# Nanobody substitutions against a DUF4440 domain-containing protein

The target is a DUF4440 domain-containing protein from Enterobacterales.

Target sequence: MNLPLQLEDTLFTAMKNSDVAALTALIADDLLFINHAGQRVTKAQDIGLHSSGAITIQAIERESFESRQDEHCIIIDTCVVITGTYAGEPLNGRFHHFRTWVKRHGDWQVLGLKTTLL

Starting nanobody, numbered sequentially along its chain: EVQLLESGGGEVQPGGSLRLSCAASGFTLSPSWTSWYRQAPGKQREWVSTIKPDGSTKYAESVKGRFTISRDNAKNTLYLQMSSLRAEDTAVYYCAKFDVSKIRGRLLPLGLFYWGQGTLVTVKP

The two are predicted to dock like this:
Amino acid sequence: MNLPLQLEDTLFTAMKNSDVAALTALIADDLLFINHAGQRVTKAQDIGLHSSGAITIQAIERESFESRQDEHCIIIDTCVVITGTYAGEPLNGRFHHFRTWVKRHGDWQVLGLKTTLL
Amino acid sequence: EVQLLESGGGEVQPGGSLRLSCAASGFTLSPSWTSWYRQAPGKQREWVSTIKPDGSTKYAESVKGRFTISRDNAKNTLYLQMSSLRAEDTAVYYCAKFDVSKIRGRLLPLGLFYWGQGTLVTVKP
């Protein structure tokens, strides 16, 4: 019933588990990602943080959620609090995620993402 | 300025060995998180191995037991010793470094990524 929330929960679970196989399937090869510092981040870079152990995510707490959906596109507007570690240092941040999922060949993948620090 | 320069690639027979080098300048290697990635023809670039500041190492499942990451702090150089090479190891190999971003005095996810130019390893069929 609530496909946008199911996709987001699947992604968050993969992130918390550093599940590289799941992340590889969920993220489009042509990802357009602009992080909170205004930098372009590729799929390889994003997944590599999990593969290497440079990022670990203990918790993702959803504070708000809104979505728009049609047959081939889902747009997510969500605010989250993320806790964990990054490069050996404590991570605790509050973020706005603006994410676009597209349906390709029967599979939903993240194509667009912009993150903003709150 | 951070620079990473890979070398040591070449052609090798299946079962052979190669040692890749990555000369680092503009930063000190030992306190950094540094990694090897590779990109096979027509494939996505993928993570291979990482050495952490404390010297501990991590490997992709596809290379465990065959590849060894190490560093020489005196030469500020990262290495990848590859053995028991297979055709599927054919790729351009890249050295990588992660940085951490600070905004409003806080460390945040998504550091700056630095790549070398890559060195080609070809394992003959």
């Amino acid at each position: 019933m609530n496909l946008p929330l199911q996709l987001e929960d699947t992604l968050f679970t993969a992130m918390k588990n550093s599940d590289v196989a799941a992340l590889t399937a969920l993220i489009a090869d042509d990802l357009l990602f602009i992080n909170h510092a205004g930098q372009r981040v590729t799929k390889a870079q994003d997944i590599g943080l999990h593969s290497s152990g440079a990022i670990t995510i203990q918790a993702i707490e959803r504070e708000s959620f809104e979505s728009r959906q049609d047959e081939h596109c889902i747009i997510i507007d969500t605010c989250v609090v993320i806790t964990g570690t990054y490069a050996g240092e404590p991570l605790n941040g509050r973020f706005h995620h603006f994410r676009t999922w597209v349906k390709r060949h029967g599979d939903w993948q993240v194509l667009g993402l912009k993150t903003t620090l709150l | 300025e951070v620079q990473l320069l890979e070398s040591g690639g070449g052609e090798v027979q299946p079962g052979g060995s190669l040692r890749l080098s990555c000369a680092a300048s503009g930063f000190t290697l030992s306190p950094s998180w540094t990694s090897w990635y590779r990109q096979a023809p027509g494939k996505q670039r993928e993570w291979v191995s990482t050495i952490k500041p404390d010297g501990s190492t991590k490997y992709a499942e596809s290379v465990k037991g065959r590849f060894t990451i190490s560093r020489d702090n005196a030469k500020n150089t990262l290495y990848l010793q590859m053995s028991s090479l297979r055709a599927e190891d054919t790729a351009v190999y890249y050295c990588a470094k992660f940085d951490v971003s600070k905004i409003r005095g806080r460390l945040l996810p998504l550091g700056l990524f630095y790549w070398g130019q890559g060195t080609l390893v070809t394992v003959k069929p």

All structures and binding outcomes here are computed predictions, not laboratory measurements.

## Candidate 1

Changing K to Y at position 102, in the binder's CDR3 loop, greatly reduces predicted binding. Neither side chain holds a steady target contact, yet the binder shifts, and its W33 leaves target G53, A54 and A87 for E89. The local contacts do not explain this movement.

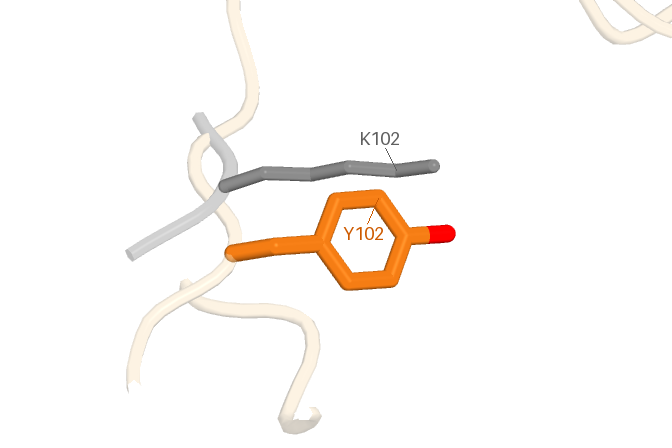
K to Y at position 102, with the old side chain gray and the new orange; target residues, blue in close-ups, are too distant to appear. Here and below, any dashes link polar atoms that lie close in one sampled model; the text counts only contacts that most of the models share.

## Candidate 2

With K to Y at position 58 in CDR2 and V to A at position 100 in CDR3, this candidate scores far below the starting design. Binder K58 originally hydrogen-bonds to the backbone of target S51, while V100 rests against target Y86. No reliable binding arrangement emerges after the change. A rigid ring may be unable to replace lysine's bond, and alanine offers less packing surface, but either could be responsible.

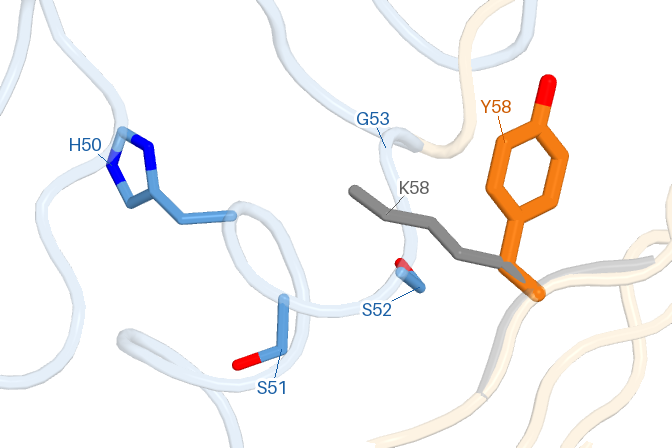
K to Y at position 58, overlaid on the earlier pose beside target H50, S51, S52 and G53.

## Candidate 3

Two CDR3 substitutions, S to R at position 101 and L to I at position 110, improve predicted binding over the start. Position 101 has no steady target contact before or after. Position 110 trades packing against target F33 for a backbone hydrogen bond to target Q39, while binder R106 and L107 gain contacts with target L117 and Y86, respectively. Isoleucine branches close to the backbone and may reshape the loop, though its effect is not isolated. Both substitutions are carried forward.

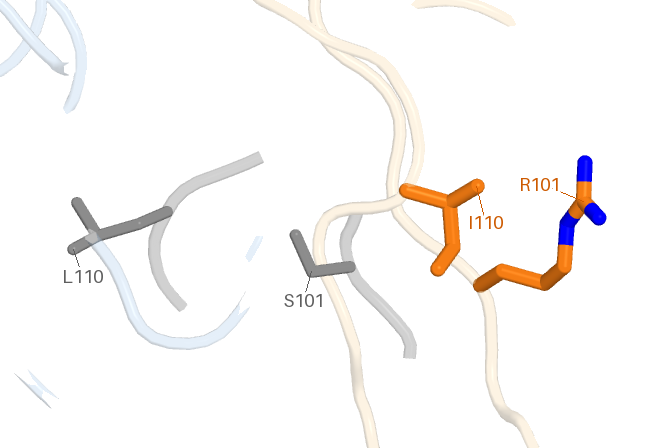
L to I at position 110 and S to R at position 101, with the old binder overlaid on the new pose.

## Candidate 4

Combining L to F at position 112 with F to Y at position 113 ranks worse than candidate 3, the best design so far. Both CDR3 positions keep their target partners: Q39 for 112, and Q45 and L49 for 113. Elsewhere, binder W33 and F98 lose interactions with target A87, suggesting that the added bulk disturbs the wider fit.

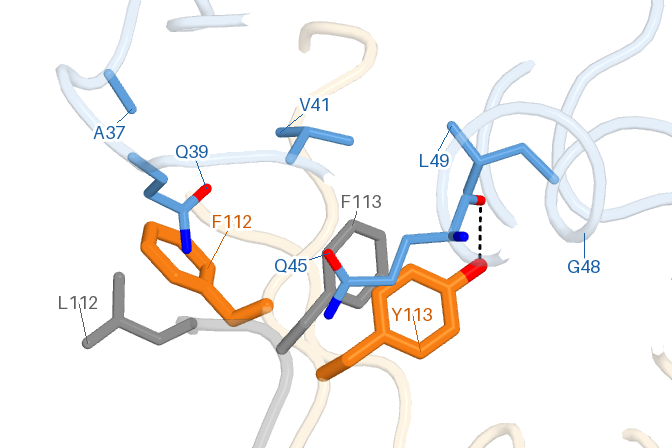
L to F at position 112 and F to Y at position 113, near target Q39, V41, Q45 and L49.

## Candidate 5

Substituting K to N at position 58 and F to I at position 98 sharply reduces predicted binding. The shorter N58 bonds to the target backbone at S52 instead of S51. In CDR3, I98 keeps target L49 and Y86 but lacks the ring's contacts with A54 and A87. The binder also shifts, perhaps because both side chains have less reach.

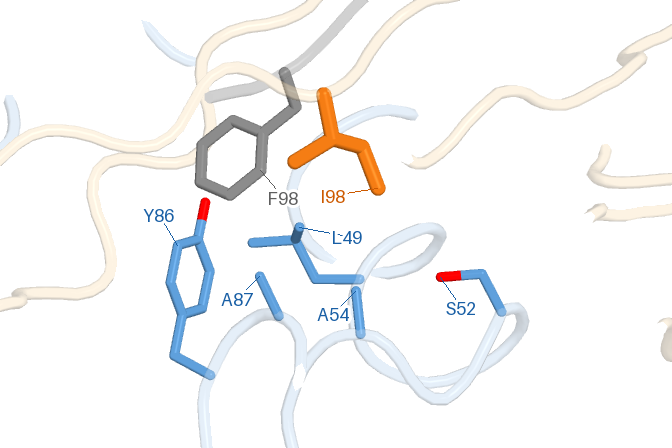
F to I at position 98, among target L49, A54, Y86 and A87.

## Candidate 6

The pairing of R to G at position 106 and G to A at position 111 scores below candidate 3. Removing the arginine sacrifices packing against target L117 and a hydrogen bond to the backbone of target L118. Binder A111 touches target Y86 but loses glycine's backbone bond to target Q39. The new methyl contact may be too little compensation.

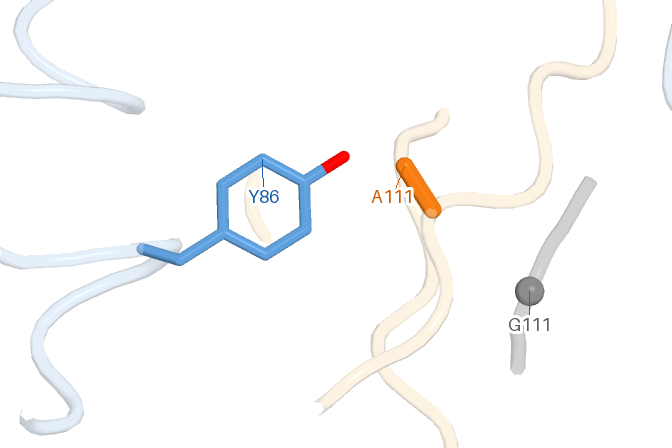
G to A at position 111 beside target Y86, with the old binder overlaid on the new pose.

## Candidate 7

With L to H at position 107 and F to M at position 113, the design ranks far worse than candidate 3. Binder L107 lies against target Y86, E89 and L91, whereas the more polar histidine finds no lasting partner. M113 retains target Q45 but loses L49. Reduced hydrophobic packing at either site is a plausible cause.

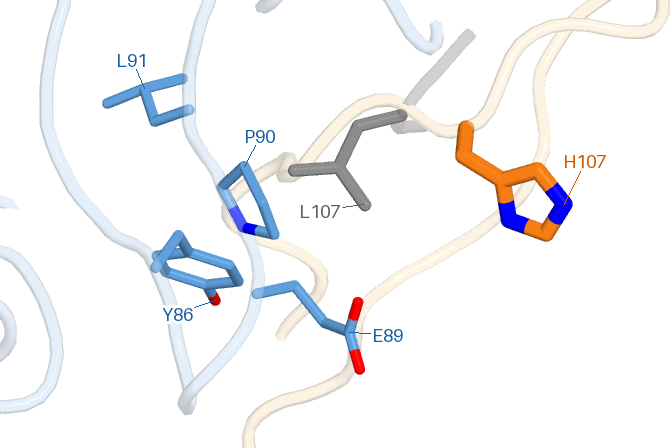
L to H at position 107, near target Y86, E89, P90 and L91.

## Candidate 8

Predicted binding is greatly reduced by K to Y at position 58 together with G to T at position 111.

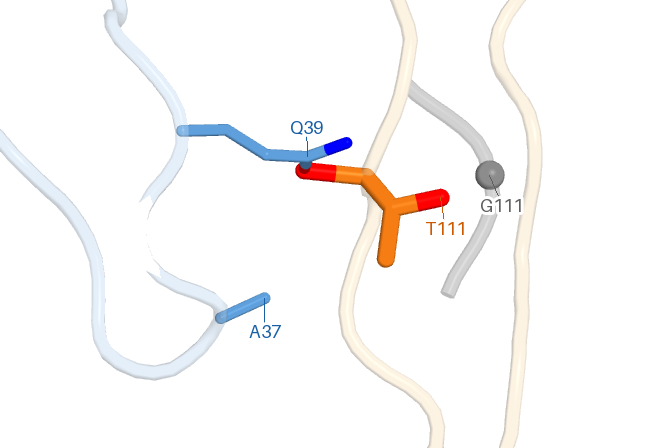
G to T at position 111, beside target A37 and Q39.

## Candidate 9

Changing R to L at position 106 and L to E at position 107 scores far below candidate 3. The binder adopts a different pose, in which L106 only grazes target N92, G93 and L117, and arginine's bond to target L118 is gone. E107 makes no steady contact. Its negative charge probably suits neither target E89 nor the hydrophobic L91 nearby.

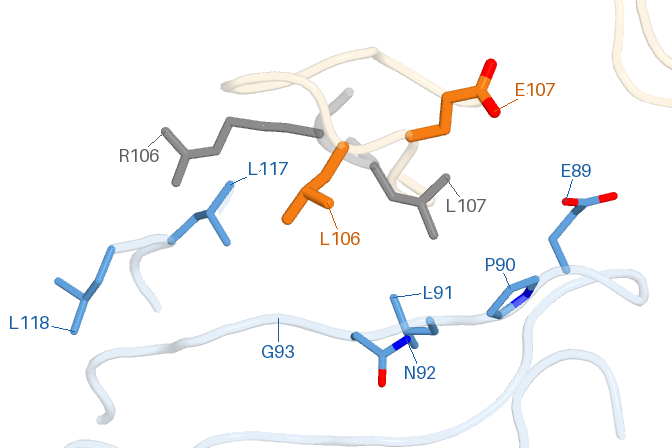
R to L at position 106 and L to E at position 107, with target E89, L91, L117 and L118.

## Candidate 10

This candidate joins K to N at position 58 with G to L at position 111 and ranks worse than candidate 3. N58 again moves its hydrogen bond from target S51 to S52. L111 keeps the backbone bond to target Q39 and adds packing against L49 and Y86, but binder F98 and V100 lose that same tyrosine. Leucine may be displacing existing contacts.

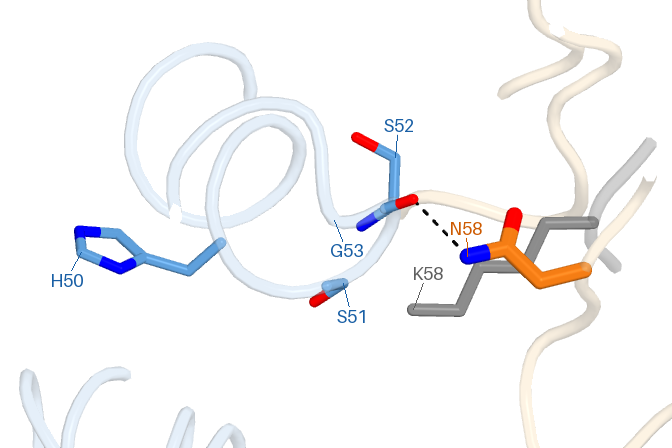
K to N at position 58, beside target H50, S51, S52 and G53.

## Candidate 11

Together, F to L at position 98 and I to S at position 110 score above candidate 3. L98 keeps target Y86 while giving up the ring's other contacts, and the backbone bond from position 110 moves from target Q39 to N35. The backbones of binder D99 and P109 gain bonds to target Y86 and H36, respectively, although binder R106 loses its contacts. Smaller side chains may let CDR3 settle into better hydrogen bonding. Both substitutions are kept, with neither credited alone.

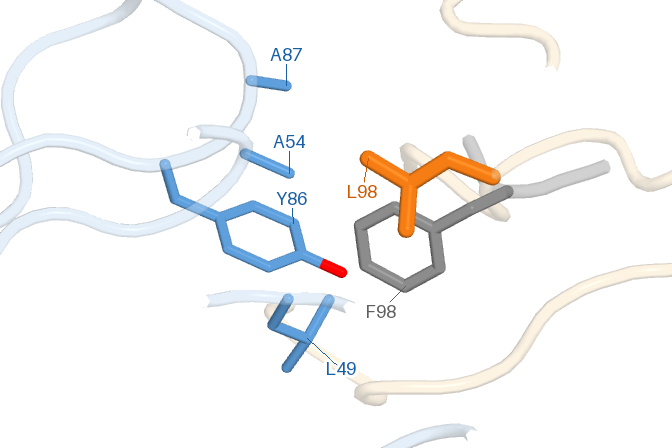
F to L at position 98, among target L49, A54, Y86 and A87.

## Candidate 12

On its own, G to L at position 111 reduces predicted binding relative to candidate 11, now the best design so far. Glycine only brushes the target, whereas leucine presses against target L49 and Y86. However, binder D99 and S110 lose their backbone bonds to target Y86 and N35. The added side chain seems to gain packing at the expense of the loop's fit.

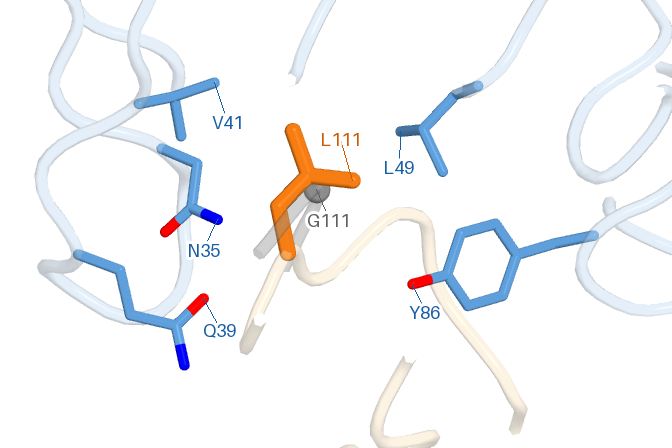
G to L at position 111, near target N35, Q39, V41, L49 and Y86.

## Candidate 13

A single CDR2 substitution, T to D at position 50, ranks far worse than candidate 11. Threonine sits against target S52, while the aspartate variant cannot be placed on the target with confidence. One possible reason is the cost of burying a negative charge against an uncharged surface.

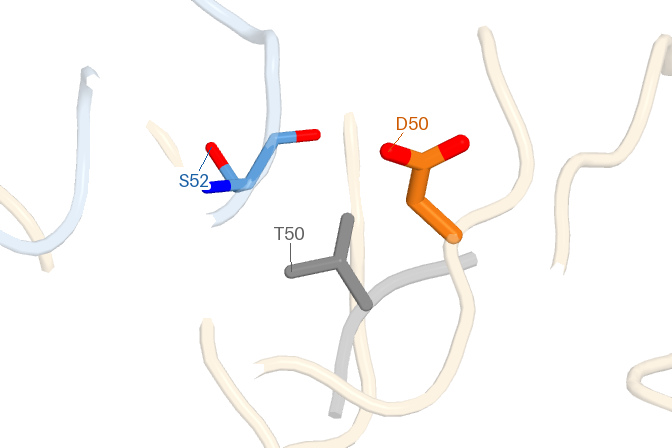
T to D at position 50, beside target S52.

## Candidate 14

With S to L at position 110 and G to P at position 111, the design scores below candidate 11. L110 touches target H36 and A37, and its backbone bonds to Y86 instead of N35. P111 meets target V41 and L49, but binder L112 loses V41 and binder F113 loses its backbone bond to target Q45. The bulkier, stiffer segment may push its neighbors out of place.

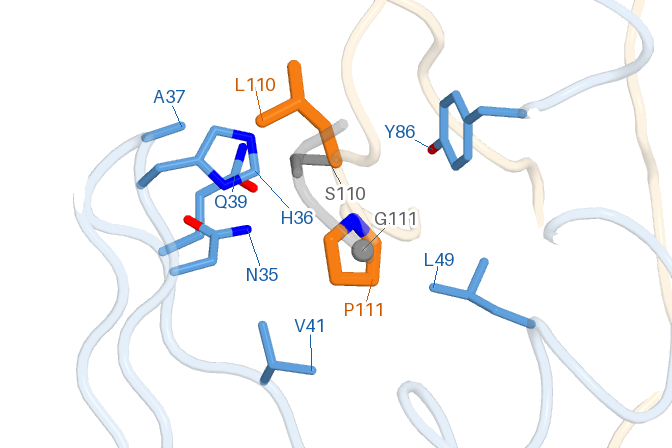
S to L at position 110 and G to P at position 111, near target N35, H36, A37, V41, L49 and Y86.

## Candidate 15

Changing F to W at position 113 improves predicted binding over candidate 11. Tryptophan preserves the backbone bond to target Q45 and the packing against Q45 and L49, and it also reaches S52. Binder R106 regains its bond to target L118, while L107 loses target E89. The larger ring probably helps by covering more of the target helix, and it is kept.

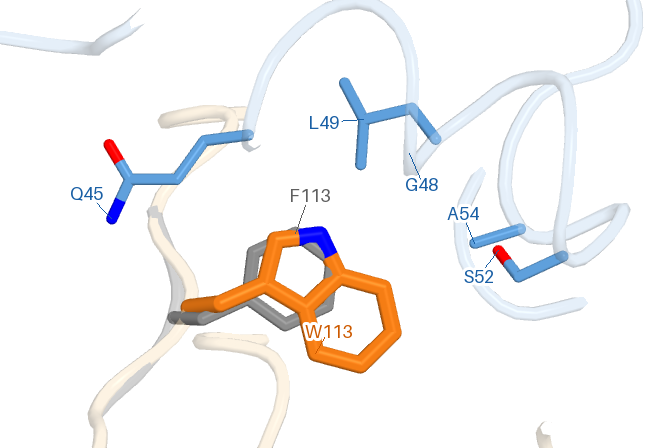
F to W at position 113, near target Q45, G48, L49 and S52.

## What the target wants from a binder

Candidate 15 is the best overall, ranking far better than the start with a confidently predicted interface. It carries L98, R101, S110 and W113.

Final sequence: EVQLLESGGGEVQPGGSLRLSCAASGFTLSPSWTSWYRQAPGKQREWVSTIKPDGSTKYAESVKGRFTISRDNAKNTLYLQMSSLRAEDTAVYYCAKLDVRKIRGRLLPSGLWYWGQGTLVTVKP

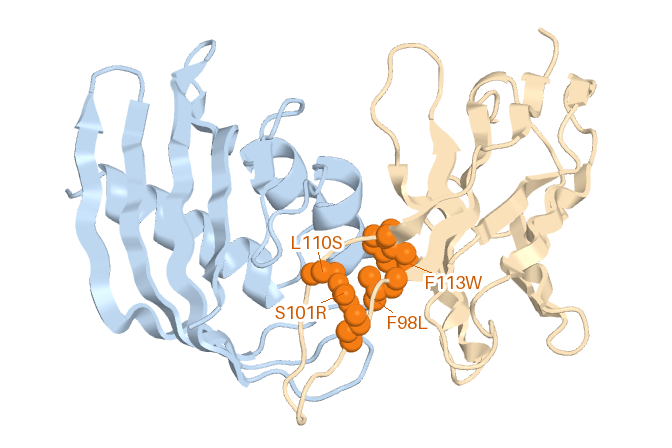
The final complex, with the target pale blue, the binder pale orange and side chains that differ from the start as orange spheres.

Along the target helix from Q45 to S52, the predictions favor a large aromatic side chain at binder position 113, a small uncharged one such as threonine at 50, and lysine at 58 to reach the backbone of target S51. Around target Y86 and A87, they favor hydrophobic packing from binder W33, L98, V100, L107 and P109. Small residues at 110 and 111 appear to help CDR3 form backbone bonds to target N35 and Y86.

The clearest things to avoid are aspartate at 50, tyrosine at 102 and leucine at 111, each of which reduces predicted binding on its own. Replacing K58, making position 107 polar or putting other side chains at 111 is also disfavored, though only paired substitutions support this. Overall, the predictions favor added packing where it preserves the loop's backbone hydrogen bonds.